# Shaping a nanobody against a UPF0223 family protein

A lone tryptophan sits where the N-terminal loop of the target, a UPF0223 family protein from Bacillaceae, is about to turn into a helix. That loop and helix form the site studied here, and the binder is a 114-residue nanobody (VHH). All structures and binding outcomes below come from computer prediction, not from measurement.

Target sequence: MSDQVYFPISQNWSTEEVIDVVQFFEVVHQAYMKGASREEIMSAYRAFQQVVPSKSEEKQHFKEYEKQSGEIPFYVVRNAKQAKAGAIIRMN

Starting nanobody: QVQLVESGGGLVQVGGSLRLSCVVSGSVSRIKLWGWYRQAPGKRREMVADILPGGQTRYAGSVKGRFTISRDNAKKTSYLQMNNVKPEDTGVYYCRLYSKSSYWGQGTQVTVSS

Structure prediction before any mutation:
């Protein structure tokens, strides 16, 4: 079932916050699949940061996602930050 | 065209049970969140429960332990099992689905009588 990827979420988030977090991890997954544009990644990451402004909490959620998925959100964001406008980020 | 249709609402006695269903028709991309909301007269619409692709569920504190959300992907249906209902549970219950965008059903009335 294509929607079985684990999403690290909080019981305390509003539905809109959960949606923003899910969208970010979906974009991370997309970068590992067919690729995602720099703009898609950065837009989703900014929305994620509004929900999780603490860097320590961000690291915890990134680690939990990596543990379940094998995908590394930190590298996706880093590659997007370093890319030129319009670039497609594709993780191998 | 995507449509969400709720069913199963009606009159239920305090302490009773009711099962709501939400069926999706039309073509929809990967469902990222499926949820139930309710609105009582004079109050804001509030989240009741939602379920994520990995099967994680969340509940409002007021319904935790009494309501159970589930989904059946083959039938394109979400269920809300309401047990031990209370007068405070009275309201219009809305199904919400998020994929590429957010879709809402028209709502189904639940009335809890003493």

Numbering runs sequentially along each chain and follows no antibody scheme. Every mutation is in the nanobody, and each mutant is built from and compared with the current lead, the best design so far.

## The binding loops and their flanks

Problem 1. The starting nanobody has no reliably modelled position on the target, so its residues have no assignable contacts. What does K32F, an aromatic ring in place of a positive charge in CDR1, do?

Solution. Predicted binding is about the same, and the mutation is dropped. The placement stays uncertain, with no evidence that the ring finds a partner.

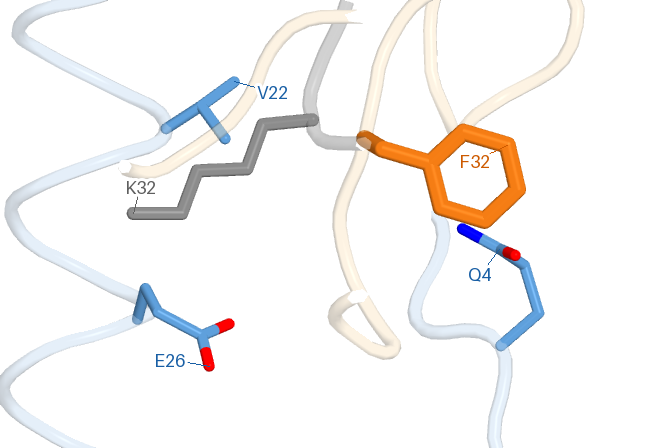
K32F with target Q4, V22 and E26, showing the old side chain in gray, the new one in orange and target residues in blue. Dashes in these pictures mark polar contacts in a single prediction; only those that persist from model to model count as bonds in the text.

Problem 2. Y59 lies at the far end of CDR2, with no known partner. How does Y59L fare?

Solution. By the model, it is about as likely to bind as the current lead, which stays. Removing the ring and hydroxyl leaves the docking unresolved.

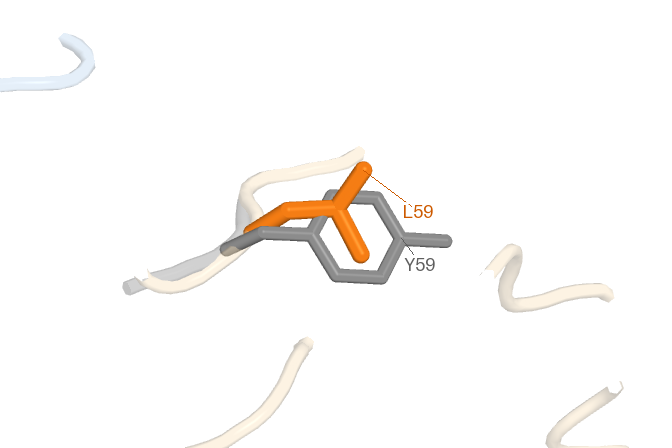
Y59L, with no target residue near enough to draw.

Problem 3. D50N/Y59R removes an acid and adds a base at two CDR2 positions without defined contacts. What follows from a more positive loop?

Solution. The pair is predicted to impair binding and is discarded. No dependable complex emerges, and neither mutation can be singled out.

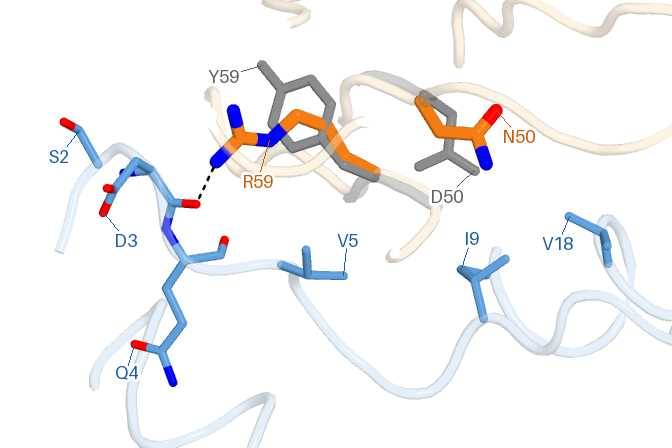
D50N/Y59R, with the old binder overlaid on the new pose beside target S2, D3, Q4, V5, I9 and V18.

Problem 4. R30Q/D50H replaces a CDR1 arginine with an amide and the CDR2 acid with an imidazole. Neither original has a known partner. What happens?

Solution. This mutant is a poorer predicted binder and is set aside. Its orientation is too doubtful to suggest a cause.

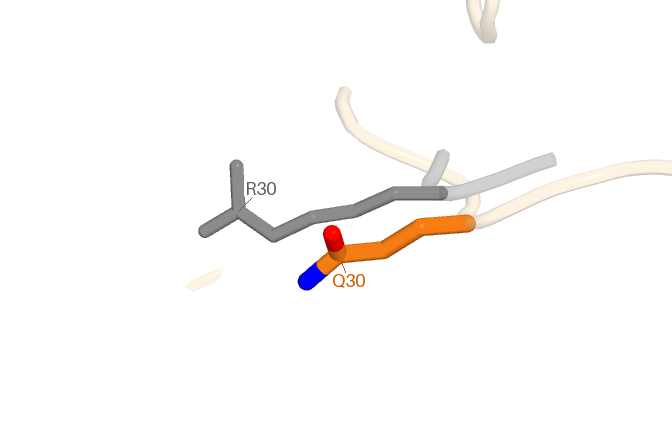
R30Q, with the old binder overlaid on the new pose and no target residue within drawing range.

Problem 5. L52 is a hydrophobic CDR2 residue whose contacts are undefined. What is the effect of the longer, unbranched side chain of L52M?

Solution. It is predicted to destabilize the complex, so leucine stays. Methionine's flexibility may be a cost, but there is no trustworthy geometry to confirm that.

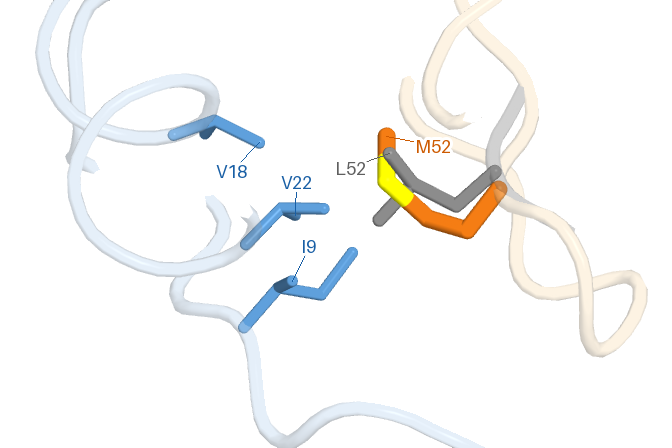
L52M with target I9, V18 and V22.

Problem 6. L52W replaces the same leucine with a broad indole ring. How does the added bulk play out?

Solution. The model makes this mutant less likely to bind, and it is not kept. The ring could be too large, though the unsettled docking leaves that a guess.

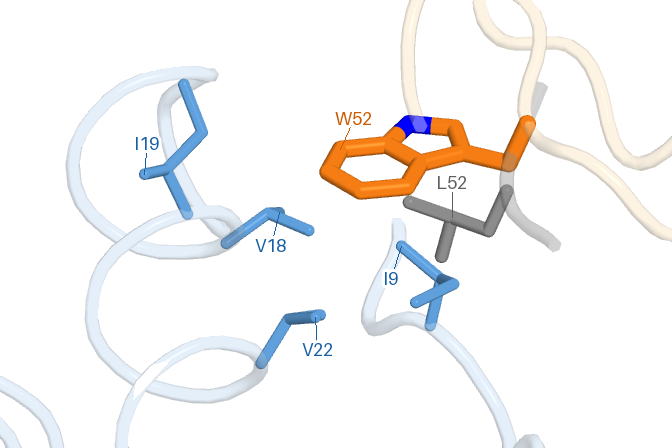
L52W with target I9, V18, I19 and V22.

Problem 7. R96, at the start of CDR3, has no assigned partner. What does R96L do by trading charge for hydrocarbon?

Solution. Predicted binding hardly moves, and the current lead stands. The nanobody now takes a definable position, but L96 only grazes target T15, probably burying too little surface to matter.

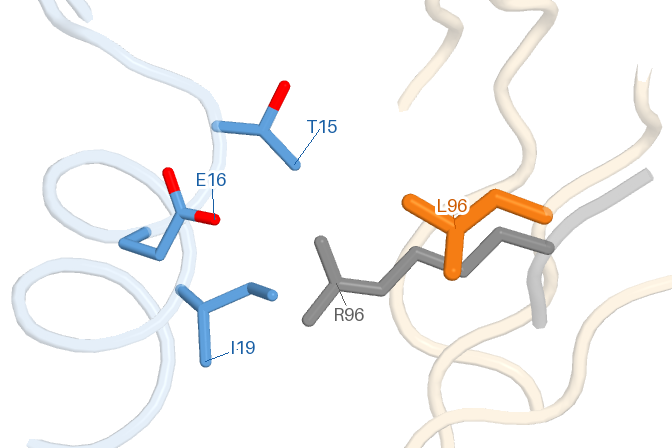
R96L with target T15, E16 and I19.

Problem 8. R30L/Y59W adds nonpolar surface to CDR1 and CDR2, at positions with undefined contacts. How does it compare?

Solution. The combination is predicted to impair binding and goes no further. With no credible pose, contacts cannot explain the decline.

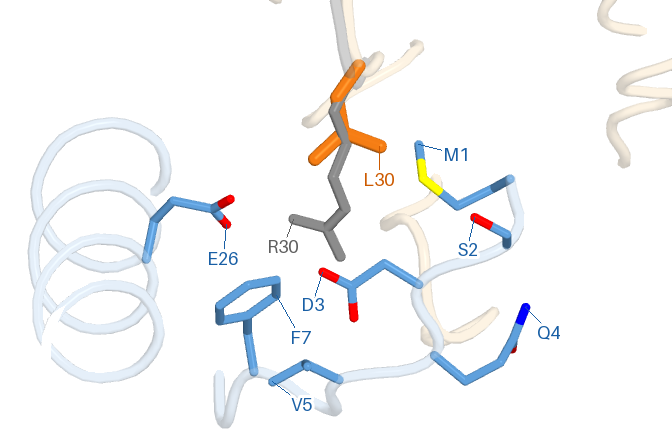
R30L with target M1, S2, D3, Q4, V5, F7 and E26.

Problem 9. K32A/L52V shortens one side chain in CDR1 and another in CDR2, neither with established contacts. What results?

Solution. The mutant is a comparable predicted binder and is not adopted. V52 rests against target I9, while A32 makes no lasting contact. The mutations may each be neutral or may cancel.

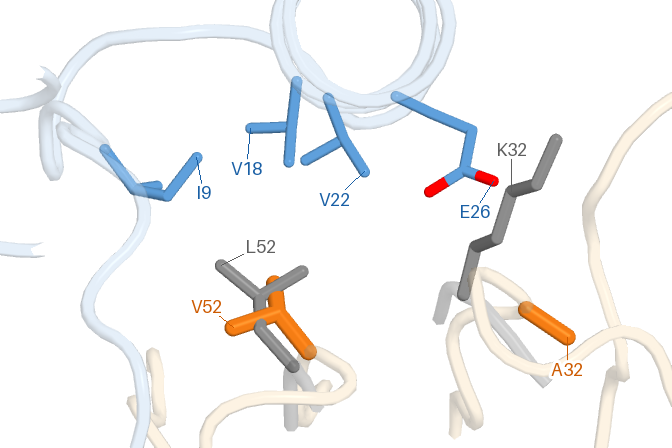
K32A/L52V with target I9, V18, V22 and E26.

Problem 10. R58 of CDR2 also lacks a known partner. What comes of R58Y, which swaps a flexible cation for a phenol ring?

Solution. The mutation is predicted to destabilize the complex, and arginine is retained. The placement remains too ambiguous to show why.

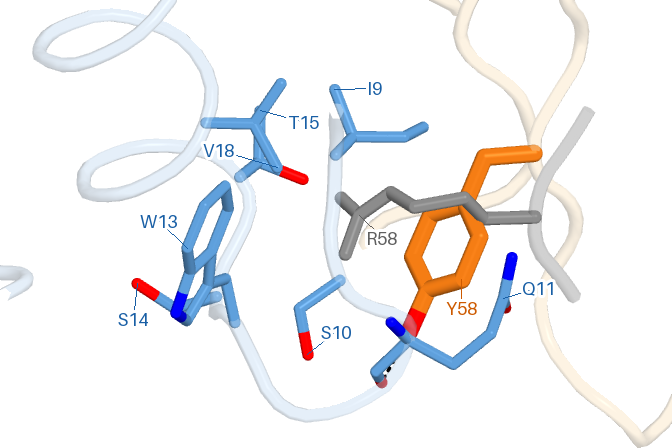
R58Y with target I9, S10, Q11, W13, S14, T15 and V18.

Problem 11. P53 constrains the CDR2 backbone, though what it touches is unknown. What does relaxing that constraint with P53A do?

Solution. It makes little difference to predicted binding, so proline stays. A53 just brushes target Q4, apparently adding little.

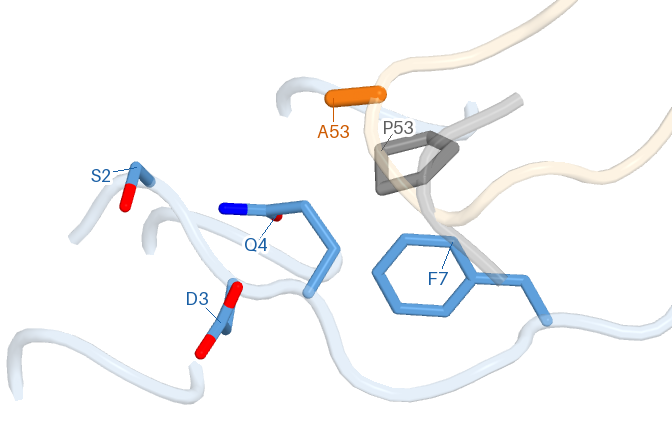
P53A with target S2, D3, Q4 and F7.

Problem 12. L52I keeps the size of the CDR2 leucine, still without assigned contacts, but moves its branch nearer the backbone. What is the outcome?

Solution. L52I is predicted to improve binding and becomes the current lead. I52 nestles against target F7 and I9 in the loop and V22 in the helix. Methionine and tryptophan fare worse here, and valine, tested only alongside K32A, brings no net gain. The position therefore seems to suit a beta-branched side chain with leucine's volume.

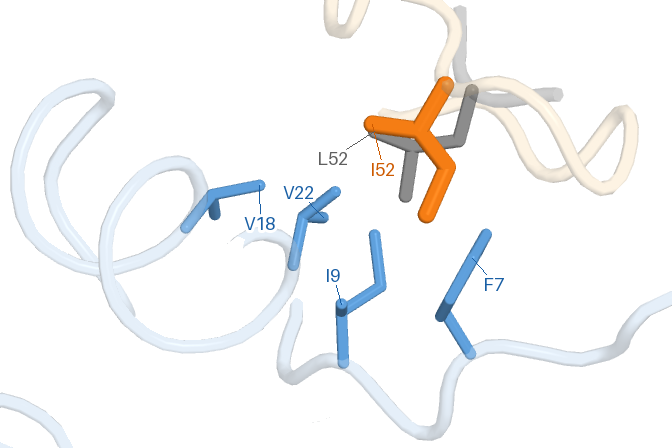
L52I with target F7, I9, V18 and V22.

## CDR2 around position 52

Problem 13. In the current lead, D50 of CDR2 makes only glancing contact with target T15. How does D50P fare?

Solution. It is a far poorer predicted binder and is rejected. The nanobody loses its defined position altogether. Proline restricts the backbone and removes an amide hydrogen, so it may distort the strand leading to I52.

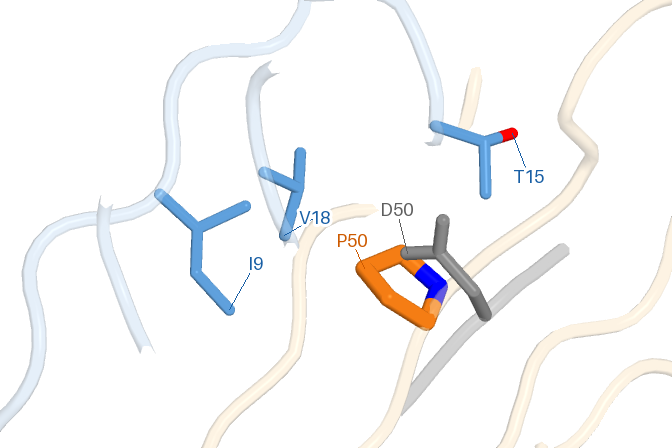
D50P with target I9, T15 and V18.

Problem 14. G55 in CDR2 lightly touches target D3. What does G55N do by adding a polar side chain?

Solution. Predicted binding is essentially unchanged, and glycine stays. N55 still only skims D3. Nanobody Y98 gains contact with target Q23, evidently without enough benefit to register.

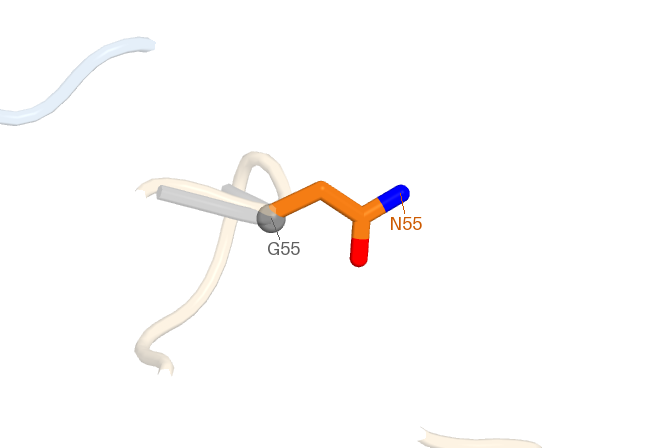
G55N, with no target residue close enough to appear.

Problem 15. P53 of CDR2 now lies against target F7 and V22. What is the effect of P53N?

Solution. By the model, the mutant is less likely to bind, and it is dropped. N53 makes only faint contact with target D3, Q4 and E26. Nanobody K32 also loses its packing with target Q23, and nanobody N73 its hydrogen bond to target D3. A polar amide is probably a poor substitute for proline against nonpolar neighbors.

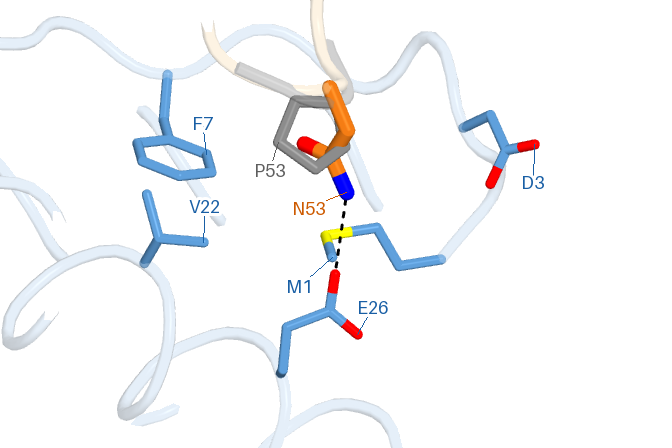
P53N with target M1, D3, F7, V22 and E26.

## CDR1 and the target helix

Problem 16. L33 in CDR1 spans target T15 and I19, a helical turn apart. What happens with the shorter side chain of L33V?

Solution. The mutation is predicted to impair binding, so leucine remains. V33 keeps I19 but loses T15, and the hydrogen bond from nanobody N73 to target D3 disappears. Valine likely lacks the reach to cover both turns.

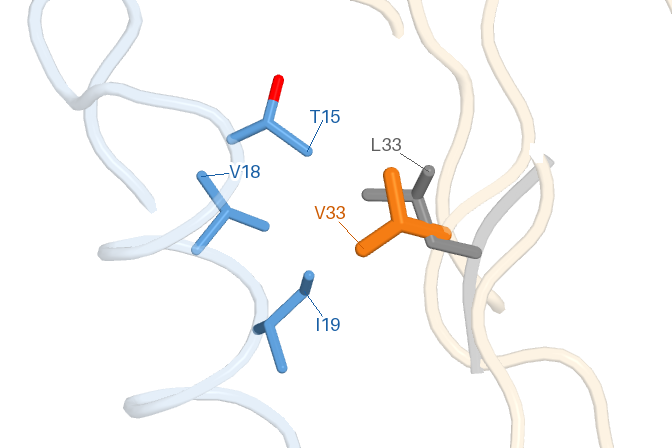
L33V with target T15, V18 and I19.

Problem 17. K32 of CDR1 lies along target Q23 and E26, forming a salt bridge with the latter. What does K32L do?

Solution. It is predicted to stabilize the complex greatly, making K32L/L52I the current lead. L32 keeps contact with Q23 and E26 and adds target V22, although the salt bridge goes and nanobody I52 no longer packs against target F7. Covering V22 plausibly repays the loss of an ion pair that must compete with water. K32F and K32A/L52V show no such gain, but both lack I52, so side-chain shape or background could explain the difference.

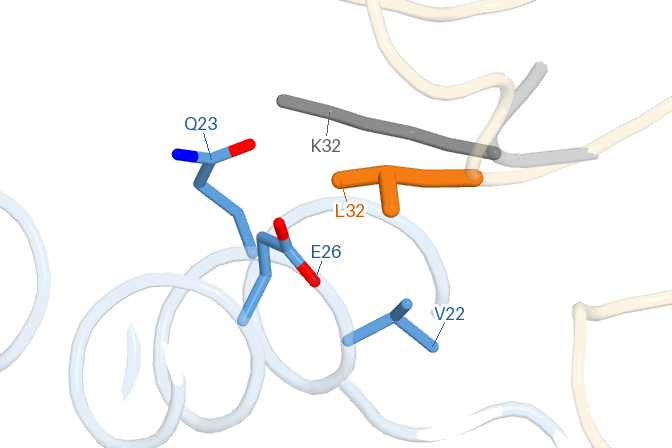
K32L with target V22, Q23 and E26.

## The target's N-terminus and the start of its helix

Problem 18. In CDR2, D50 now grazes target I9 and T15, while G54 skims target M1, D3 and V5. How does D50H/G54L, which enlarges both, compare?

Solution. The mutant is far less likely to bind, by the model, and is discarded. H50 presses against target T15 and V18, L54 meets V5, Y6 and F7, and I52 regains F7. However, nanobody R30 loses its salt bridge to target D3, and target T15 loses both its packing with nanobody L33 and its hydrogen bond from framework Y37.

The new contacts may displace more valuable ones, or the loop may need glycine's flexibility. Both mutants containing D50H fare badly, but neither isolates it.

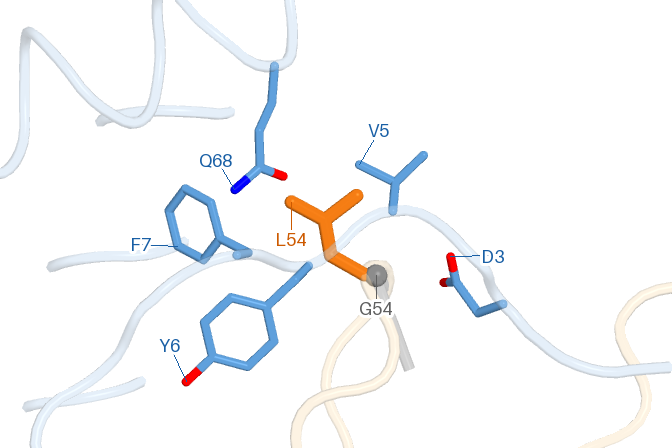
G54L with target D3, V5, Y6, F7 and Q68.

Problem 19. P53 in CDR2 now only brushes target D3 and V22, and R96 in CDR3 forms a salt bridge with target E16. What results from P53I/R96F?

Solution. This mutant is a better predicted binder and becomes the current lead. I53 lies against target M1 and D3, and F96 against target I19. The E16 salt bridge is gone, as are the bridge from nanobody R30 to target D3 and the packing of nanobody L33 against I19.

Added nonpolar contact probably outweighs these losses, but neither mutation can take the credit alone. R96L is neutral in the starting nanobody, so a hydrophobic residue at position 96 is not automatically an advantage.

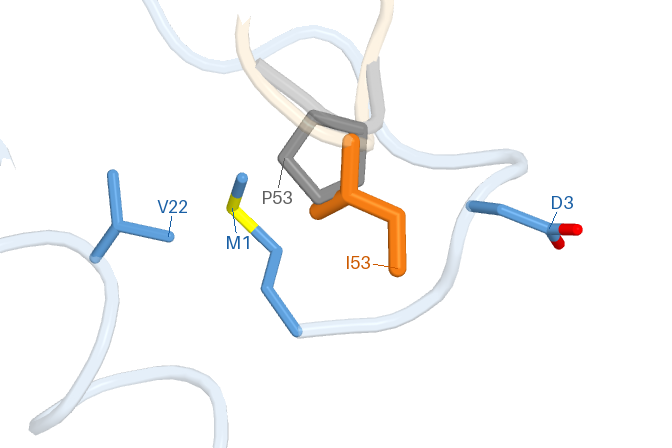
P53I with target M1, D3 and V22.

## The whole interface

The best design overall is K32L/L52I/P53I/R96F. It is a far better predicted binder than the starting nanobody, and its interface is modelled with confidence.

Final sequence: QVQLVESGGGLVQVGGSLRLSCVVSGSVSRILLWGWYRQAPGKRREMVADIIIGGQTRYAGSVKGRFTISRDNAKKTSYLQMNNVKPEDTGVYYCFLYSKSSYWGQGTQVTVSS

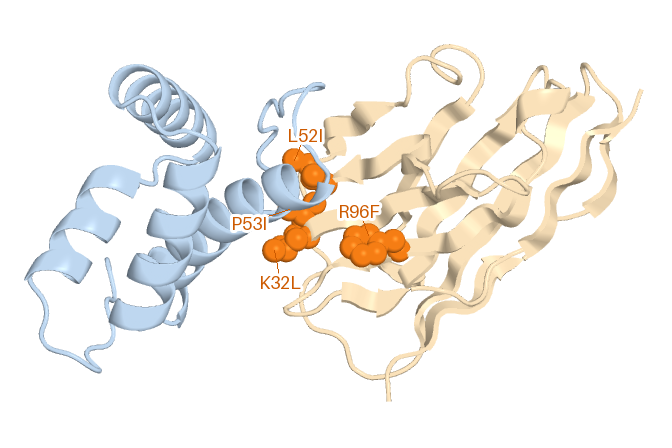
The final complex, with the target in pale blue, the nanobody in pale orange and side chains that differ from the start as orange spheres.

The predictions favor medium-sized aliphatic side chains around target V22. The clearest evidence comes from single mutations: isoleucine at nanobody position 52 bridges target I9 and V22, and leucine at 32 covers V22, Q23 and E26. Nearer the start of the helix, position 33 seems to need leucine's length, reaching target T15 and V18 in the final complex. The rings of nanobody F96 and Y98 cover target I19, and nanobody I53 meets the target's N-terminus, though I53 and F96 are supported only as a pair.

Polar contacts border this hydrophobic center. Nanobody R30 forms a salt bridge with target E26 and a hydrogen bond to the backbone of M1, while framework Y37 hydrogen-bonds to target T15. In CDR2, Q56 rests on target Y6 and I9, and T57 makes a backbone hydrogen bond to target Q11. Nanobody R58 lies across target I9, Q11 and V18 and hydrogen-bonds to the backbone of W13, the lone tryptophan.

In the backgrounds tested, the predictions disfavor proline at nanobody position 50, methionine or tryptophan at 52, asparagine at 53, valine at 33 and tyrosine at 58. Paired mutations also counsel caution about replacing R30 or enlarging positions 50 and 54. What they favor is closely fitted nonpolar packing on the helix and adjoining loop, with the surrounding hydrogen bonds left in place.